Client: The target is an endonuclease from Pseudostreptobacillus hongkongensis: MNEKCSRCSKIRNEVYDKNSRDKEAQVFYNSRDWKLTRKKVMSKYNYLDLYALKVLGKLVQADVVHHIVEFREDKSKALDVSNLIPLSHQSHNLIHALYDKSKQSKNETIQLLKKLLQM

The starting minibinder is: QGDDDDSEEDLEQLKNSDENLPEMQRLVKQQGIEDEFDDLFSELYRVIRKLRRALKRGDHEEFQRDKEEYQELMRELVRRYNRYQRRRRRQ

Computed backbone of the complex, before any changes:
Amino acid sequence: MNEKCSRCSKIRNEVYDKNSRDKEAQVFYNSRDWKLTRKKVMSKYNYLDLYALKVLGKLVQADVVHHIVEFREDKSKALDVSNLIPLSHQSHNLIHALYDKSKQSKNETIQLLKKLLQM
Amino acid sequence: QGDDDDSEEDLEQLKNSDENLPEMQRLVKQQGIEDEFDDLFSELYRVIRKLRRALKRGDHEEFQRDKEEYQELMRELVRRYNRYQRRRRRQ
């Protein structure tokens, strides 16, 4: 009578797991450590979109600091300056499209972005 | 110890600025518009020299003030560049 649907229990657990990951990211991006790190990275590169400068040959102001290896993939790199690159919203959208295109495109893009920080 | 950390951060800031400034200048030169930015690049190179002096003296407060001046000039450079590119696109 009160037996629960096994499929419904699995779906409910998957929703809880997603909500927990979303809350963890929300806590991180609101943290003081992130805000200080973001400002440090922006200031280090003079608020310039590095992808636009070095790949597109354009002078564009940065809007965001992008995690080259994404937060959900490796939280240990979340405050690592060598994993952080300033981008405009436009460049950020282009990078996400490249990440989404294929696993190979994502890996190539990650290596490109790491190289841009070294230049 | 705190002075060493500040000096390393300032050195890294100076290194990144010093490396990217000639690249930005080459970019406008390749587009045939360098003359529109000569005043700003002259001022940016002047401030780079101030940053080097502040770093050599170990004067982090002076470095921070000079860095603010550099970033204000950089914002003006980007604004002027974007205005120029918008005019080109309309033509």

Consultant: All structures and binding effects discussed here are computed predictions, not measurements.

Client: Is Y70H/Y81K in the binder likely to hurt the interaction?

Consultant: Yes, it likely hurts it badly. On binder helix 3, Tyr70 rests against target Asn46 and Tyr81 against target Leu59. With both replaced, no reliable complex is predicted. Lost aromatic packing is a plausible cause, but neither substitution can be blamed individually.

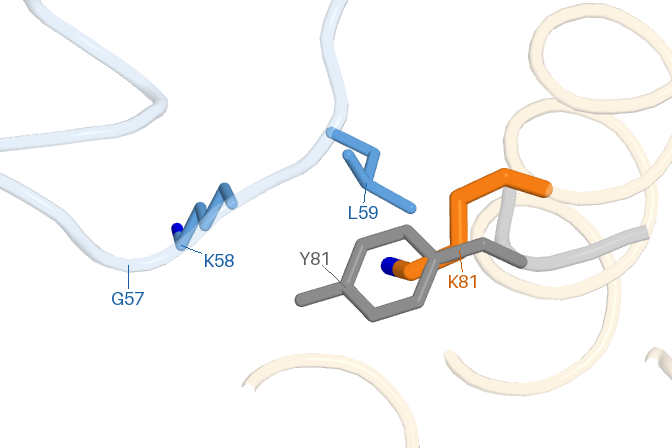
Y81K beside target Gly57, Lys58 and Leu59, with the old side chain gray, the new one orange and target residues blue. These views use one predicted model apiece and draw its polar contacts as dashes; the text counts only contacts that most of the models share.

Client: Would N20W hurt how this binder sticks?

Consultant: Yes, it's predicted to hurt severely. Asn20, on binder helix 1, lies against target Leu53, whereas the tryptophan design cannot be placed with confidence. The large ring may not fit there.

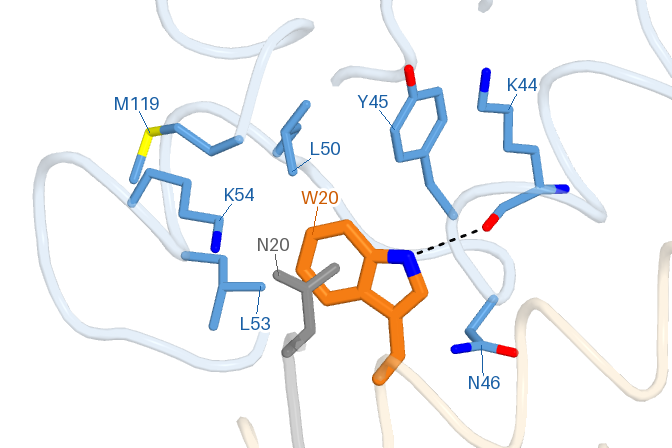
N20W near target Tyr45, Asn46, Leu53 and Lys54.

Client: Tighter or looser binding after L27V?

Consultant: Tighter, by prediction, so this design becomes the parent for further substitutions. On binder helix 1, Leu27 touches target Gly57, while Val27 also meets Lys58 and Leu59. Binder Gln31 gains a hydrogen bond to the target's Gly57 backbone, though binder Glu12 stops packing against target Lys44. The shorter side chain may let this target loop settle closer.

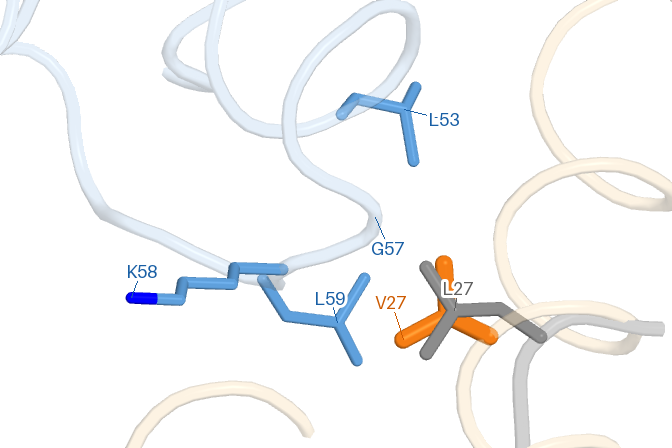
L27V with target Leu53, Gly57, Lys58 and Leu59.

Client: Does N20L improve binding, or is it a liability?

Consultant: It's a predicted liability. The parent's Asn20 touches target Leu53 and hydrogen-bonds to Lys54. Leucine leans on target Tyr45 and Asn46 instead, and binder Ser17 loses its hydrogen bond to that asparagine. A compact polar side chain seems better suited.

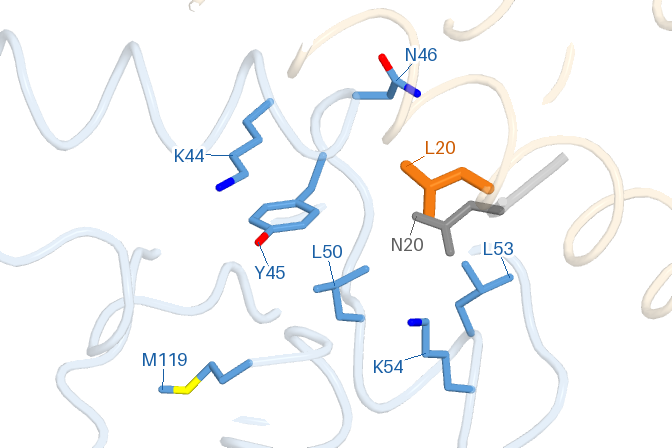
N20L among target Tyr45, Asn46, Leu53 and Lys54.

Client: Does N20G push affinity up or down?

Consultant: Far down, in the prediction. Glycine gives up the contacts with target Leu53 and Lys54 and only grazes Asn46. Binder Glu23 gains a salt bridge to target Lys54, but binder Gln13 and Asn16 lose contacts. Glycine's flexibility may also weaken the helix.

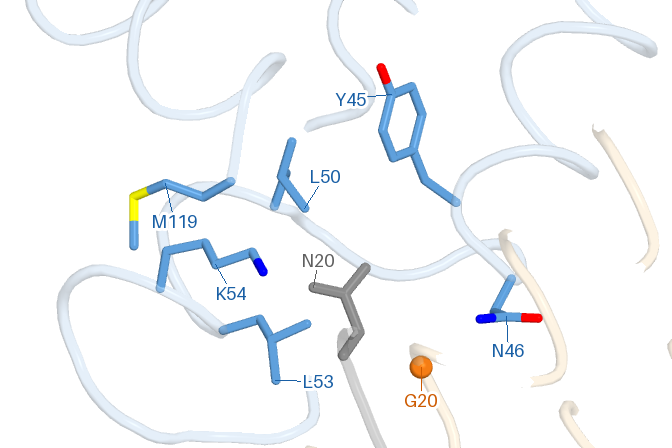
N20G near target Asn46, Leu53 and Lys54.

Client: Is V27W/Q71F likely to harm the interaction?

Consultant: Yes, the expected harm is large, and no dependable bound arrangement emerges. The parent's Val27 fits against target Gly57 to Leu59, and its Gln71 hydrogen-bonds to target Ser43 and Asn46. Phenylalanine cannot make those bonds and tryptophan may crowd the loop, but their effects aren't separable.

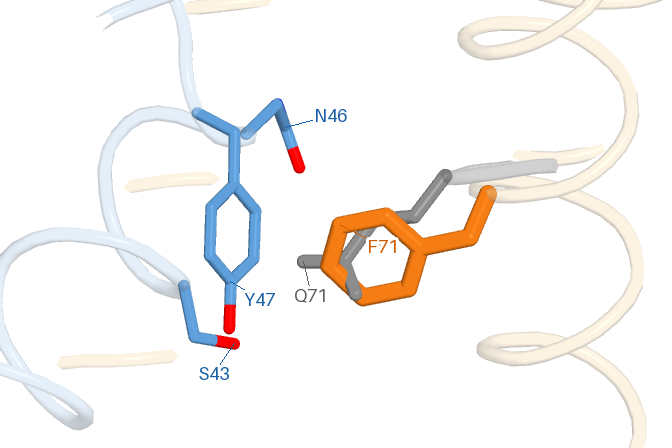
Q71F laid onto the parent's pose, beside target Ser43, Asn46 and Tyr47.

Client: Would S17A/E19S hurt the binder's grip?

Consultant: Yes, it's predicted to hurt a great deal. Binder Ser17 hydrogen-bonds to target Asn46, which alanine merely brushes. Binder position 19 hardly reaches the target before or after. Binder Gln13 and Gln71 also lose hydrogen bonds to the target's Ser43 backbone, suggesting that the pair unsettles a wider polar network.

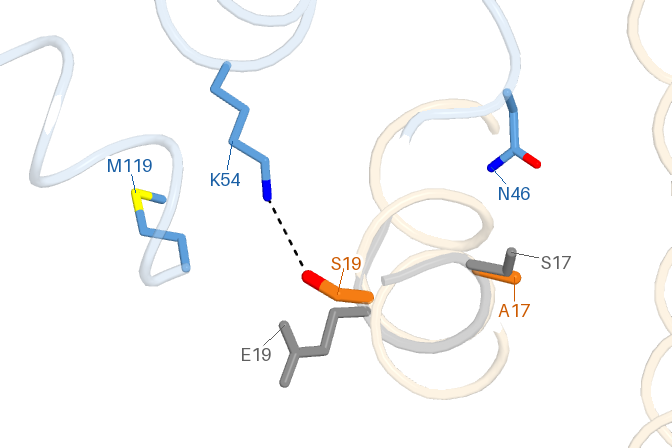
S17A/E19S with target Asn46, Lys54 and Met119.

Client: Tighter or looser after N16D?

Consultant: Much looser, as modelled. Binder Asn16 lies against target Lys44 and Tyr45. Aspartate forms a salt bridge with the lysine but leaves the tyrosine, and binder Gln13 loses its hydrogen bonds to target Ser43 and Asn46. The new charge pair apparently cannot repay those losses.

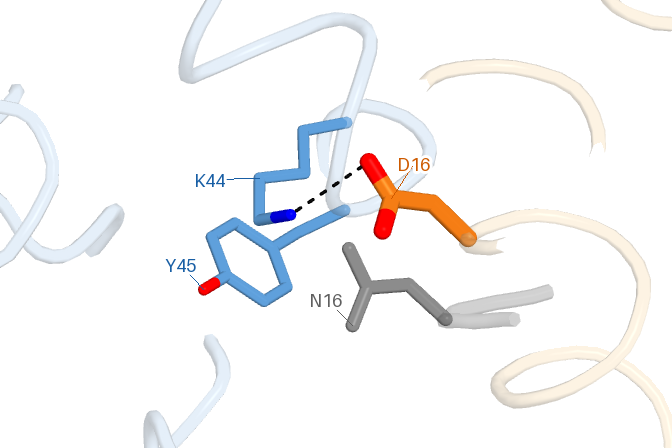
N16D beside target Lys44 and Tyr45.

Client: Is V78I/Y81N an improvement or a liability?

Consultant: A liability for predicted binding. Binder Val78 scarcely reaches the target, while isoleucine packs against its Leu48 and Gln61. Binder Asn81 keeps the tyrosine's contact with target Leu59 and adds a hydrogen bond to its backbone. These gains don't explain the decline, though losing the aromatic ring may matter.

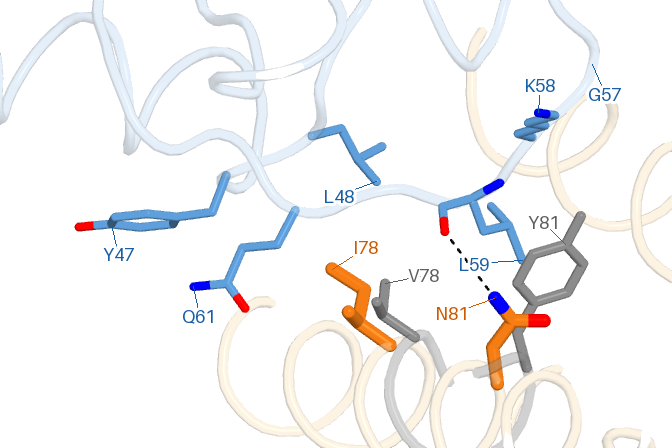
V78I/Y81N near target Leu48, Leu59 and Gln61.

Client: Does M24V/R75M move affinity up or down?

Consultant: Up, by prediction, making this the new parent, with L27V retained. Binder Arg75 has no stable partner on the target, whereas methionine meets its Tyr47, Leu48 and Gln61. At binder position 24, valine keeps target Leu53 and Leu59 but releases Leu48. Binder Val78 now packs against target Leu59 and Val60. Better coverage of this largely nonpolar patch may explain the gain, though neither substitution can take sole credit.

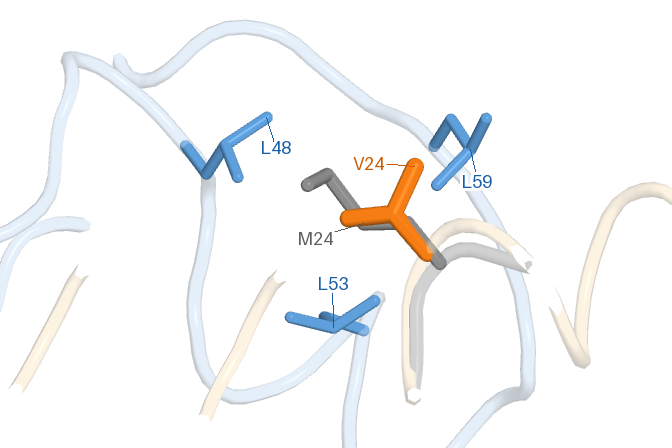
M24V with target Leu48, Leu53 and Leu59.

Client: Is V28F likely to hurt the interaction?

Consultant: Yes, it likely does. Binder Val28 only skims target Leu59, and phenylalanine packs against it. However, binder Gln13 loses contacts with target Lys44 and Asn46, and binder Asn16 leaves target Tyr45. Extra bulk here may shift the rest of helix 1.

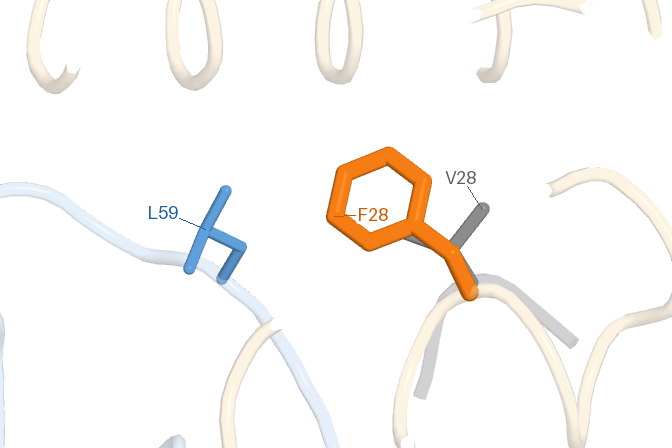
V28F beside target Leu59.

Client: Would N16V hurt how it sticks?

Consultant: No, it's predicted to help, and it joins the parent. Like asparagine, binder Val16 sits against target Lys44 and Tyr45, so the contacts alone don't explain the gain. A nonpolar side chain may better suit the lysine's hydrocarbon stretch and the tyrosine ring, which also fits aspartate's poor showing.

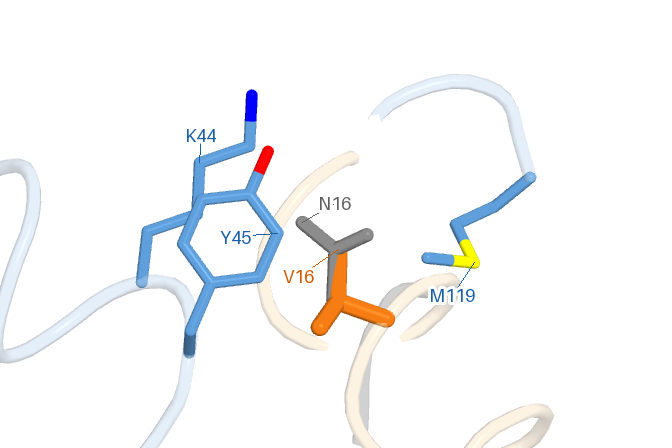
N16V near target Lys44, Tyr45 and Met119.

Client: Tighter or looser after Q71N?

Consultant: Neither, really, by prediction, so the parent stays. Binder Asn71 keeps glutamine's hydrogen bonds to target Ser43 and Asn46 and its packing against Tyr47. Binder Gln13 loses hydrogen bonds at no evident cost.

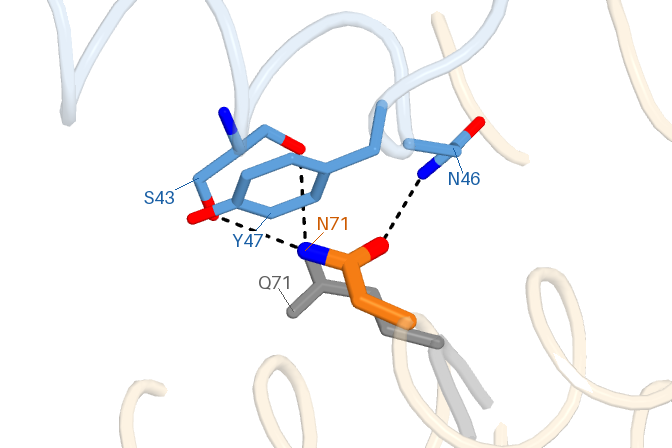
Q71N with target Ser43, Asn46 and Tyr47.

Client: Does Q13N/R83E improve binding, or is it a liability?

Consultant: Neither; it's predicted to be neutral. Binder Asn13 still touches target Lys44 but lacks glutamine's hydrogen bonds to target Asn46 and the Ser43 and Lys44 backbone. Binder position 83 makes no lasting target contact with either charge.

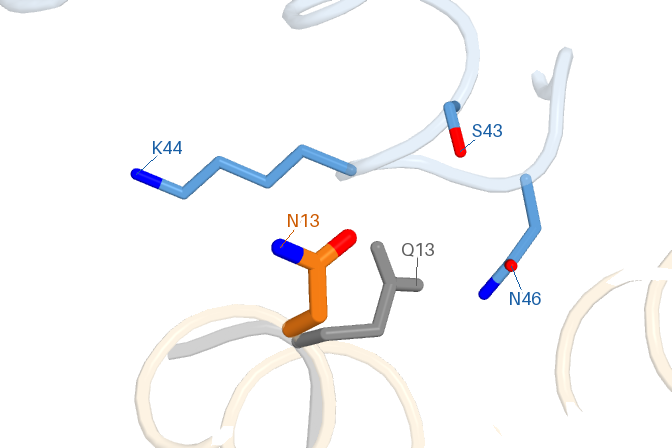
Q13N beside target Ser43, Lys44 and Asn46.

Client: Does Q13N alone push affinity up or down?

Consultant: Neither direction, the prediction suggests. The same hydrogen bonds disappear, and in both designs binder Gln71 loses its bond to target Asn46. So R83E probably masks nothing, and losing binder Gln13's bonds is unlikely by itself to explain the earlier setbacks.

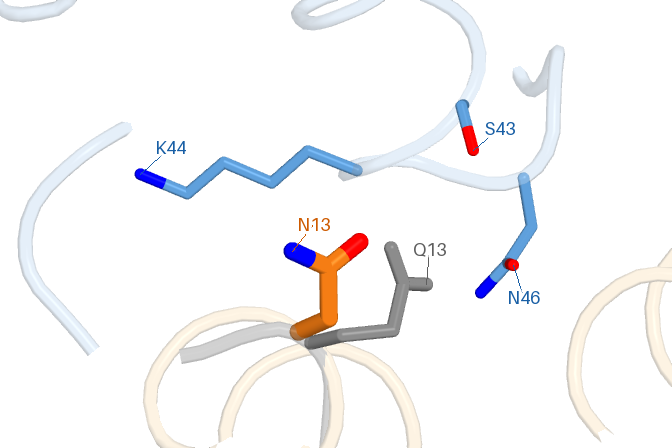
Q13N near target Ser43, Lys44 and Asn46.

Client: Is Q71N/L77M likely to hurt the interaction?

Consultant: No, predicted binding stays about the same. Binder Asn71 again hydrogen-bonds to target Ser43 and Asn46, while binder position 77 only grazes target Leu59 as either leucine or methionine. Neither substitution is kept.

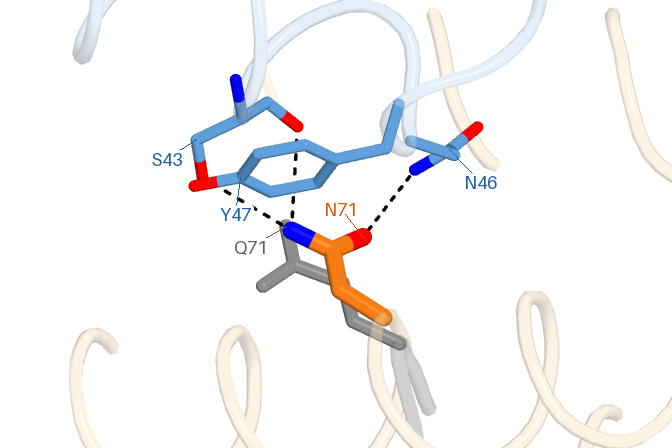
Q71N beside target Ser43, Asn46 and Tyr47.

Client: Which design is best overall?

Consultant: The one carrying N16V/M24V/L27V/R75M, which has a confidently modelled interface and far better predicted binding than the start: QGDDDDSEEDLEQLKVSDENLPEVQRVVKQQGIEDEFDDLFSELYRVIRKLRRALKRGDHEEFQRDKEEYQELMMELVRRYNRYQRRRRRQ

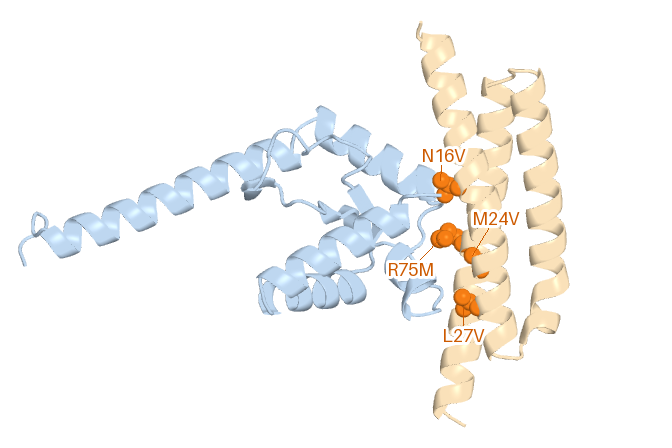
The final complex, with the target pale blue, the binder pale orange and the N16V/M24V/L27V/R75M side chains as orange spheres.

Client: What does this target want from a binder?

Consultant: The predictions favor compact nonpolar side chains along binder helix 1: Val16 against target Lys44 and Tyr45, Val24 against target Leu53 and Leu59, and Val27 against the target's Gly57 to Leu59 loop. On binder helix 3, they favor hydrophobic Met74, Met75, Val78 and Tyr81 covering target Tyr47, Leu48 and Leu59 to Gln61.

Around target Ser43 and Asn46, they favor hydrogen-bonding partners such as binder Ser17 and an amide at binder position 71. Glutamine or asparagine serves there, as at binder position 13. Beside target Leu53, binder Asn20 outperforms tryptophan, leucine and glycine.

They disfavor aspartate at binder position 16, despite its salt bridge, and phenylalanine at 28, despite its added packing. They also argue against Y70H/Y81K, V27W/Q71F, S17A/E19S and V78I/Y81N, each judged only as a pair.